Nanobody replacements against a bacterial Immunity protein 63 domain-containing protein

Target sequence: MPDFTRDEILLRACKALVYNFANQVEEGRDVVHTRTFNYFLHPEDRYVYYGASVSVTDETKNHPEHAVPCAVLINECFRLLKEDKLSHDQIAHLLKKHWKIVRITKEESKKLDFELGYKSKMPDGWSFEEGDTFERFKLGKSS

Starting nanobody: DVQLQASGGGSVQAGGSLRLSCVASQNNYVALGEGWYRQVPGSQRERVALIEDGKTTYAGSVEGRFTISRDNAKNSIYLQMNNLKPEDSAVYYCRAEFMTEYWGQGTQVTVSS

In silico complex, binder last:
């Protein structure tokens, strides 16, 4: 069998996810559990782990955090499929761009959830098509 | 905790070159808004060079002479300083960002006429 790179496996998974979402749109459905990503490409972090916060050390309790919340990834893919202006391949590349895990400290996780309110959303003004994957982790400003 | 190690400063005659390095103590870290800043005693710390969203920007006083770069494999950023002038003399600090600011220790650059 040919060897696939991690990057190729990830892109193939993204294409398969978009194909599945497209079928659901045709069937009049658009709800997918956020655990779909881990089930579809398992173990998920082997393929989408990007790195760790500068605050994470070997001794730091830490948490795997999606750079873009999974709920956002799902909703934006369905939005684009319903709009039908981008190809499935273009949507899959956008999904691949944003499907990243970063290990963060428990303190950083609490800051995202309770201080910033970004547990399940991106900052105002962010767009799936053009926004920075890591926007939730930027210091207090959007530009 | 986070440790950014800045090095490469020193004394050089005007027209000379130096290369500053900033190394994070841990491998494979994610940092946003990485850059170099400098400060002369009694003045505000000024931005010299920045990498943000894959784009580099420079202070006008150093553009064309200084180059910032990143080596992900070495977990480092660099500042290549060419054609140094006495007014470039300062303490140089590296900075990284991930939900808050992280600063290295300064490294002194002294440029003599």
């Amino acid at each position: 069998m040919p060897d696939f790179t991690r990057d190729e496996i990830l892109l193939r998974a993204c294409k398969a996810l978009v194909y599945n979402f497209a079928n659901q749109v045709e069937e009049g459905r658009d709800v997918v559990h956020t655990r779909t990503f881990n089930y579809f490409l398992h173990p998920e972090d082997r393929y989408v782990y990007y790195g760790a916060s500068v605050s994470v050390t070997d001794e730091t309790k830490n948490h795997p955090e999606h750079a873009v919340p999974c709920a956002v990834l799902i909703n934006e893919c369905f939005r684009l499929l319903k709009e039908d202006k981008l190809s499935h391949d273009q949507i899959a590349h956008l999904l691949k761009k944003h499907w990243k895990i970063v290990r963060i400290t428990k303190e950083e996780s609490k800051k995202l959830d309770f201080e910033l309110g970004y547990k399940s959303k991106m900052p105002d003004g962010w767009s799936f098509e053009e926004g920075d994957t890591f926007e939730r982790f930027k210091l207090g400003k959007s530009s | 905790d986070v440790q950014l190690q800045a090095s490469g400063g020193g004394s050089v005659q005007a027209g000379g070159s130096l290369r500053l390095s900033c190394v994070a103590s841990q491998n494979n870290y994610v940092a946003l808004g990485e850059g170099w800043y400098r400060q002369v005693p009694g003045s505000q710390r000024e931005r010299v060079a920045l990498i943000e969203d894959g784009k580099t920007t420079y202070a006008g006083s150093v553009e064309g002479r200084f180059t910032i770069s990143r080596d992900n494999a070495k977990n480092s950023i660099y500042l290549q300083m060419n054609n140094l002038k006495p007014e470039d003399s300062a303490v140089y600090y590296c900075r990284a960002e991930f939900m808050t600011e992280y600063w290295g220790q300064g490294t002194q650059v002294t440029v003599s006429s």

The site on this immunity protein includes a strand and loops at Y49–T57, strand residues V102 and I104, a helix bearing E108, K111 and L112, and the stretch D132–L139. The nanobody meets it mainly through CDR1 and CDR3. Numbering is sequential along each chain, not by an antibody scheme.

All structures and binding effects here are computed, not measured. Each mutant is made from the working design, the best binder so far, and compared with it.

1. Q: What do L32→R in CDR1 and Y102→V in CDR3 do together?
A: The modelled interaction gets weaker. L32 lies against target F134, F137 and K138, while Y102 touches target V54 and hydrogen-bonds to S55. Arginine may suit that greasy, lysine-edged patch poorly, but the mutant has no reliable pose, and neither replacement can be blamed alone.

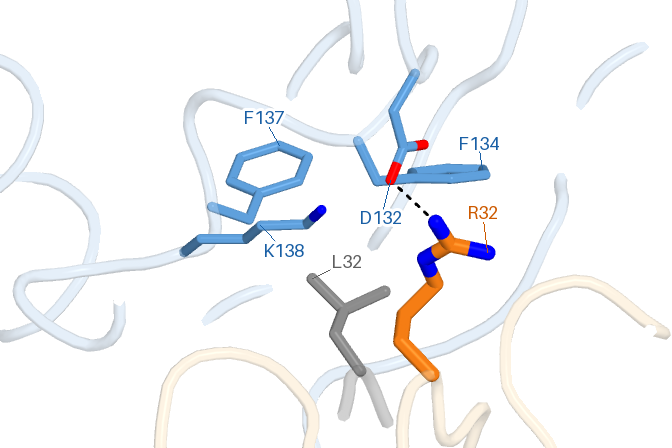
L32→R near target D132, F134, F137 and K138, with the old side chain gray, the new one orange and target residues blue. Throughout, dashed lines are the polar contacts of just the one model drawn; the text goes by what most predictions agree on, which may be fewer bonds.

2. Q: How does F98→Y in CDR3 fare?
A: Predicted affinity is lower. F98 nestles among target S53, V102, I104, E108 and F137. The mutant's placement is uncertain, but this largely nonpolar pocket plausibly has trouble burying an added hydroxyl.

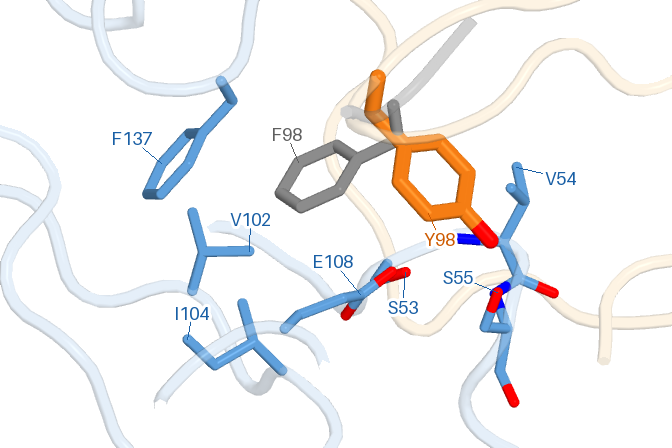
F98→Y laid onto the earlier pose, among target S53, V102, I104, E108 and F137.

3. Q: What about F98→M with Y102→L?
A: The pair is expected to hurt badly. It removes CDR3 rings from both the target's V102/I104/F137 pocket and its V54/S55 surface. No dependable pose emerges, so poorer packing by the aliphatic side chains is only an inference.

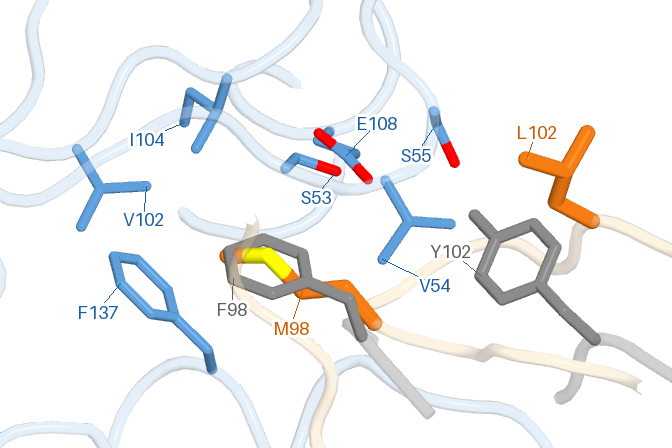
F98→M and Y102→L beside target V54, S55, V102, I104 and F137.

4. Q: What happens when N28→V in CDR1 accompanies Y102→I?
A: The combination is computed to be unfavorable. N28 makes a backbone hydrogen bond with target A52, whereas valine only grazes that strand. Isoleucine retains the packing on target V54 but cannot hydrogen-bond to S55 as tyrosine does. Binder E97 also leaves target L139, and new contacts with target K141 apparently do not compensate.

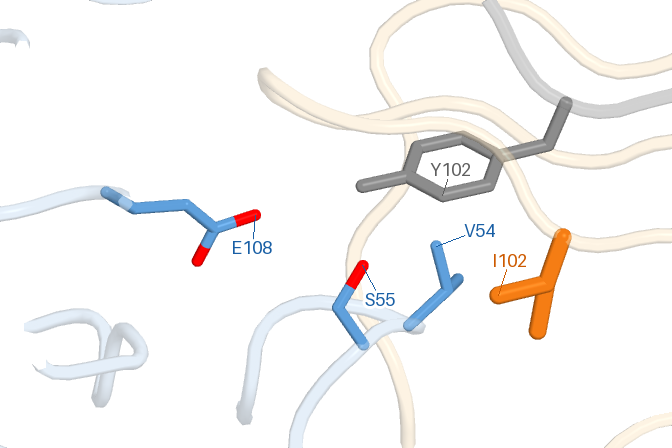
Y102→I beside target V54, S55 and E108.

5. Q: What does F98→L do alone?
A: Predicted affinity is much lower, and the binder cannot be placed reliably. Leucine is hydrophobic too, which suggests that the pocket needs the size and flat shape of the phenyl ring.

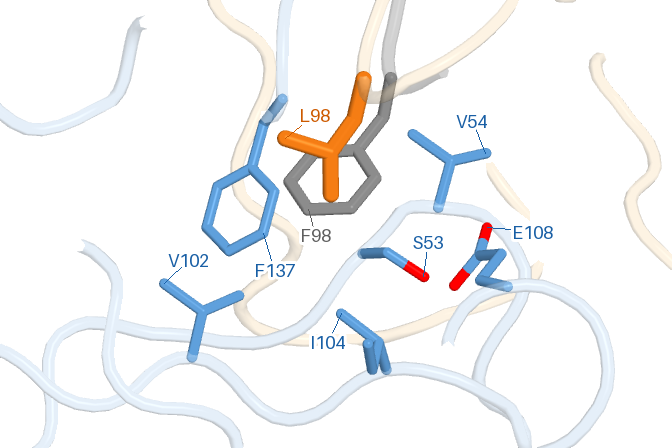
F98→L among target V102, I104, E108 and F137.

6. Q: What is the effect of T100→N in CDR3?
A: It is expected to help, and it joins the working design. Threonine only brushes target L139, and asparagine brushes both K111 and L139. Meanwhile, binder Q26 and Y102 lose hydrogen bonds to target S53 and S55, respectively. These contacts do not explain the gain.

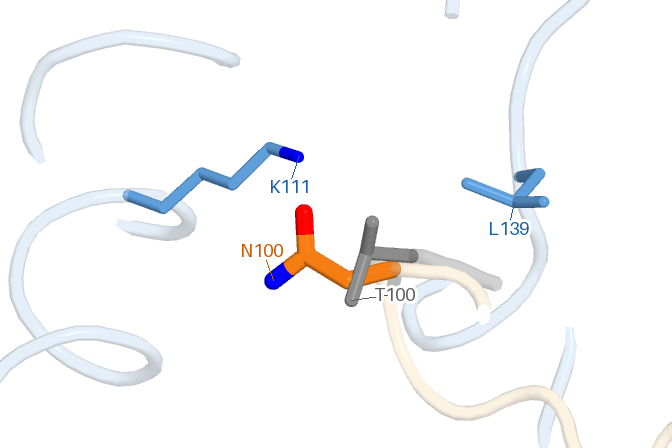
T100→N near target K111 and L139.

7. Q: How does E97→Y in CDR3 turn out?
A: The modelled interaction weakens. Glutamate rests on target L139 and hydrogen-bonds to its backbone. Tyrosine lies against target K138 and L139 without that bond, and binder V30 loses contact with target V102. The polar link seems worth more than the extra bulk.

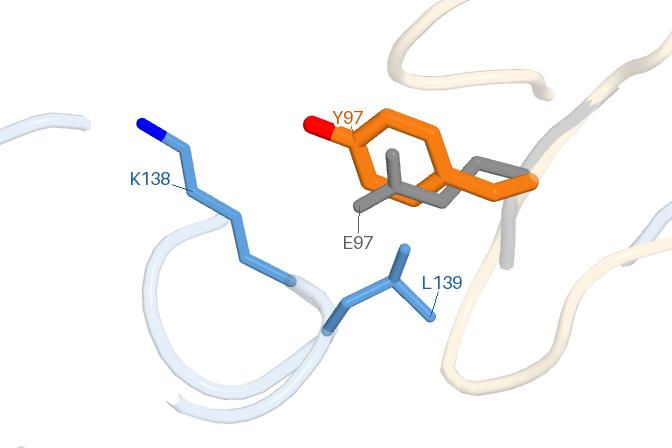
E97→Y beside target K138 and L139.

8. Q: What does F98→L do with N100 in place?
A: It is computed to be strongly unfavorable, again without a trustworthy pose. The nearby asparagine evidently does not relieve the need for a ring against target V102, I104 and F137.

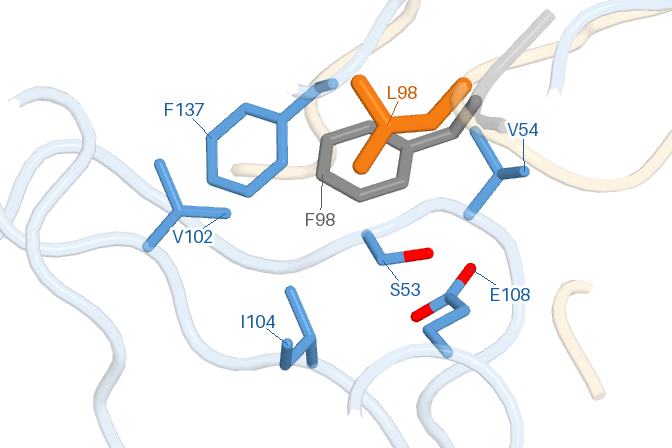
F98→L with target S53, V102, I104 and F137.

9. Q: What comes of D53→F in CDR2 plus F98→I?
A: Predicted affinity falls sharply. Binder D53 forms a salt bridge with target K138 but also sits near the like charge of D132, so phenylalanine removes both an attraction and a possible repulsion. Isoleucine puts a branched chain where the pocket holds a ring. The pose is unresolved, and the two effects cannot be separated.

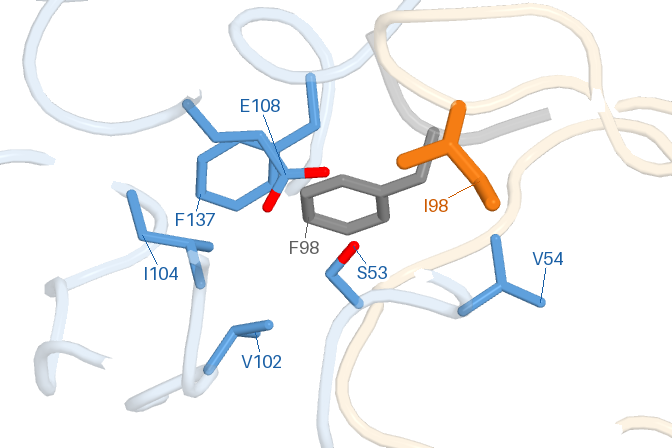
F98→I laid onto the earlier pose, among target V102, I104, E108 and F137.

10. Q: How about M99→F in CDR3?
A: The modelled interaction gets far weaker. M99 fits among target E108, K111, L112 and F137, and its backbone hydrogen-bonds to K111 and F137. A rigid ring may not fit where flexible methionine does, though there is no reliable pose to confirm this.

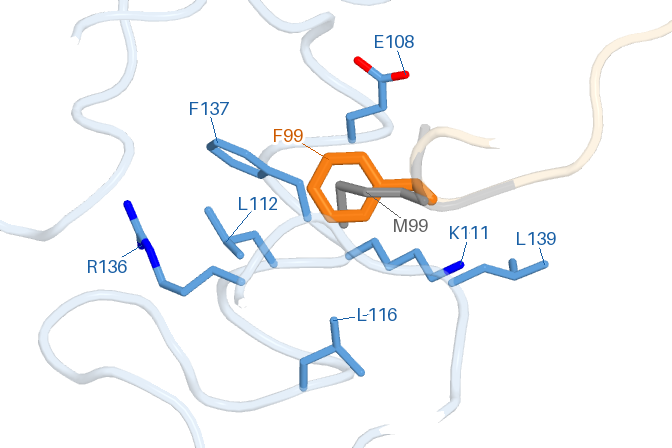
M99→F among target E108, K111, L112 and F137.

11. Q: What do N100→I and E101→D do in CDR3?
A: Together they are expected to hurt greatly. N100 only skims target K111 and L139, and E101 skims L139, so direct contacts do not account for the loss. The mutant has no settled placement, and a change in loop shape is one possible cause.

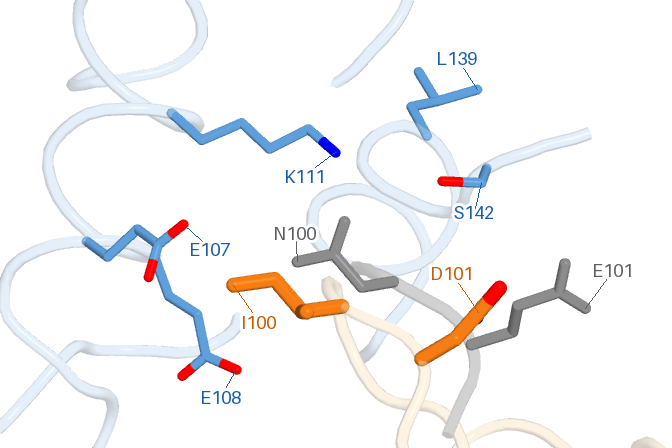
N100→I and E101→D near target E108, K111 and L139.

12. Q: How does F98→Y behave alongside N100?
A: Predicted affinity is far lower. The binder takes a different pose, with tyrosine outside the pocket that F98 fills and just grazing target K138. This fits the idea that the pocket accommodates a hydroxyl poorly.

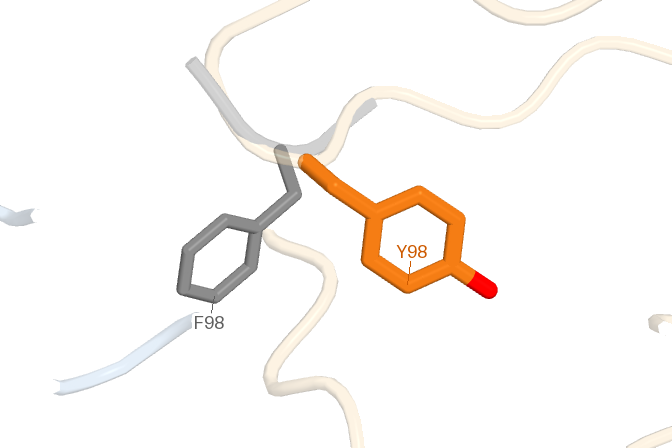
F98→Y, with the earlier binder laid onto the mutant's pose and no target residues drawn.

13. Q: What does L32→F do in CDR1?
A: The modelled interaction gets stronger, and the replacement is kept. In the working design leucine contacts target F134 and F137, while phenylalanine reaches K138 too. A broader ring probably covers this aromatic patch better. Elsewhere, binder S25 gains a hydrogen bond to the backbone of target V56, and binder Q26 gains contacts with target T57 and D58.

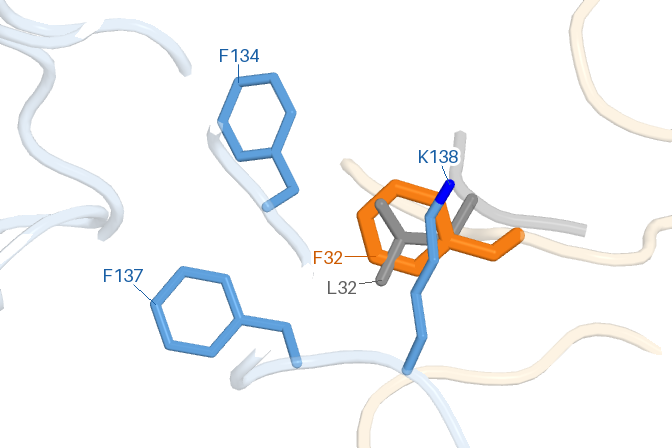
L32→F beside target F134, F137 and K138.

14. Q: What follows from Q26→N in CDR1?
A: Predicted affinity is about the same, so the working design stays. Glutamine touches target V56 and T57 and hydrogen-bonds to D58. The shorter asparagine bonds instead to the target backbone at S53 and V56, apparently an even trade.

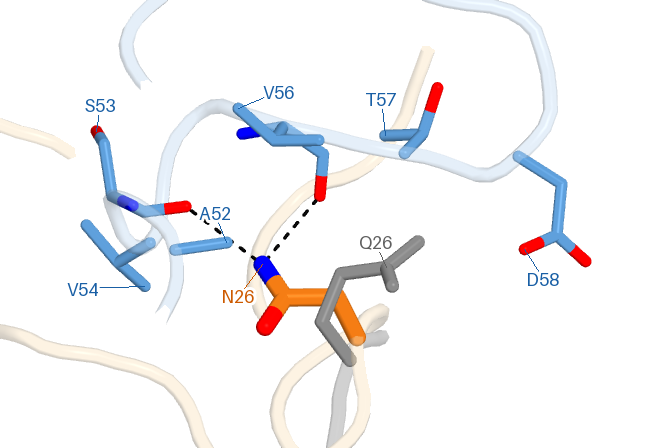
Q26→N near target S53, V56, T57 and D58.

15. Q: And G33→E, also in CDR1?
A: It is computed to be roughly neutral and is not kept. Glycine has no steady contact, while glutamate hydrogen-bonds to target S143. Binder E52 gains a salt bridge with target K141, and contacts around target V54–V56 reshuffle. The new polar bonds may only offset lost contacts and the cost of shedding water.

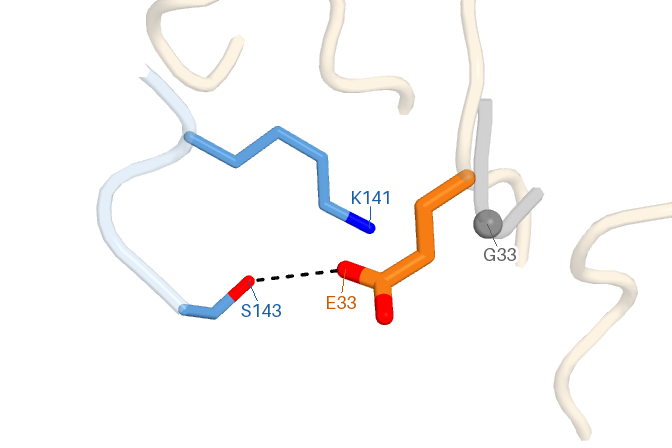
G33→E near target K141 and S143.

16. Q: What happens when Q26→N is paired with A96→M in CDR3?
A: Predicted affinity is higher, and both enter the working design. N26 again exchanges contacts with target T57 and D58 for backbone bonds to S53 and V56, this time also resting on V56. A96 has no steady contact, and methionine only grazes target V54. Since Q26→N alone is neutral, the gain seems to need M96, by itself or in combination, though its slight contact does not show why.

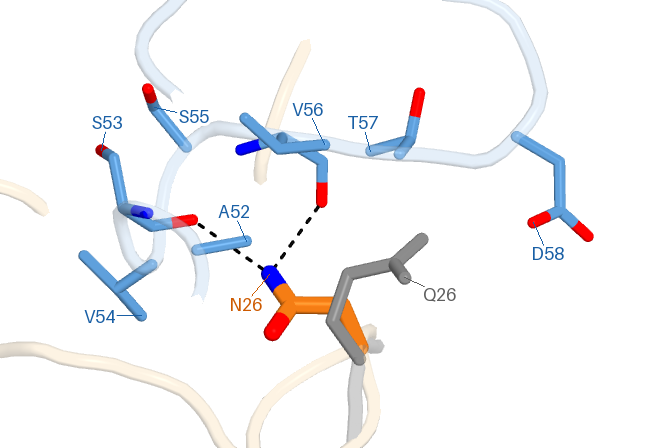
Q26→N beside target S53, V54, V56, T57 and D58.

17. Q: How does Y102→W fare?
A: The modelled interaction hardly changes, and tyrosine stays. Both rings lie on target V54 and S55. Tryptophan gives up tyrosine's hydrogen bond to target E108, and binder N100 loses the one it now makes to target K111. Ring packing appears to matter more than these bonds.

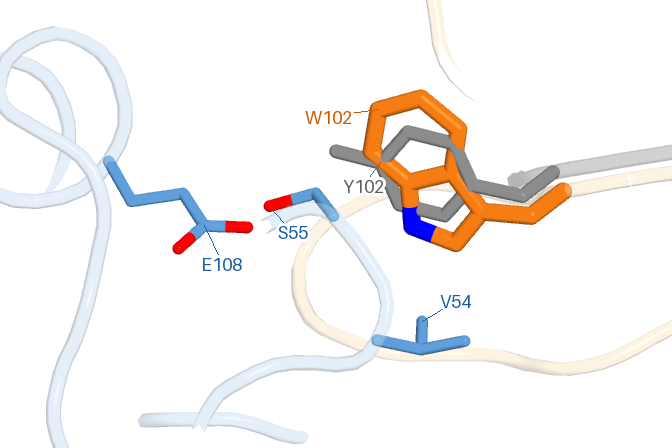
Y102→W beside target V54, S55 and E108.

18. Q: What is the effect of Y29→L in CDR1?
A: It is expected to hurt. Either side chain touches target V54, but with leucine, binder V30 loses its backbone bond to V54 and binder A31 loses its packing there. Binder Y102 also loses its bond to target E108. Tyrosine may help hold CDR1 along the target strand.

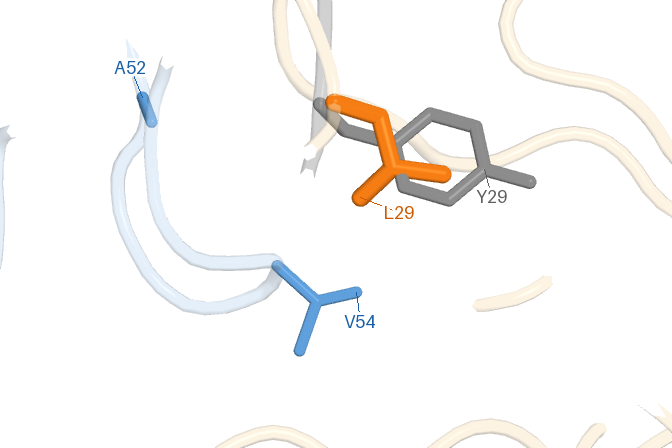
Y29→L near target A52 and V54.

The best design is mutant 16, which carries Q26→N, L32→F, A96→M and T100→N. Its predicted affinity is far higher than that of the starting nanobody, and its interface is modelled with confidence.

Final nanobody: DVQLQASGGGSVQAGGSLRLSCVASNNNYVAFGEGWYRQVPGSQRERVALIEDGKTTYAGSVEGRFTISRDNAKNSIYLQMNNLKPEDSAVYYCRMEFMNEYWGQGTQVTVSS

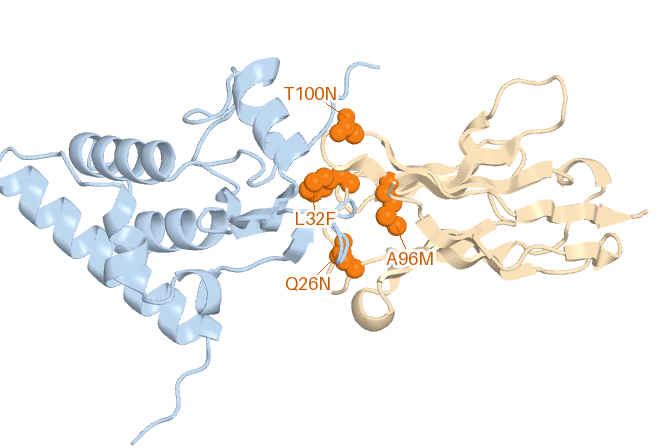
The whole final complex, with the target pale blue, the binder pale orange and side chains that differ from the start as orange spheres.

For this target, the predictions favor a CDR3 anchored by phenylalanine at 98, in the target's V102/I104/F137 pocket, and flexible methionine at 99, against the target's E108–L112 helix. Around these they favor glutamate at 97 for the backbone of target L139, asparagine at 100, and tyrosine or tryptophan at 102 over target V54 and S55.

In CDR1 they favor phenylalanine at 32 against target F134 and F137, tyrosine at 29, and backbone pairing of N28 and V30 with the target's A52–V54 stretch. Asparagine at 26 is computed to be favorable when joined by methionine at 96.

The predictions argue most strongly against replacing F98, even with tyrosine or leucine, and against phenylalanine at 99. They also disfavor E97→Y and Y29→L. Arginine at 32, valine at 28, phenylalanine at 53, isoleucine at 100, aspartate at 101 and aliphatic side chains at 102 appear only in unfavorable pairs, so their individual effects on the binder remain uncertain.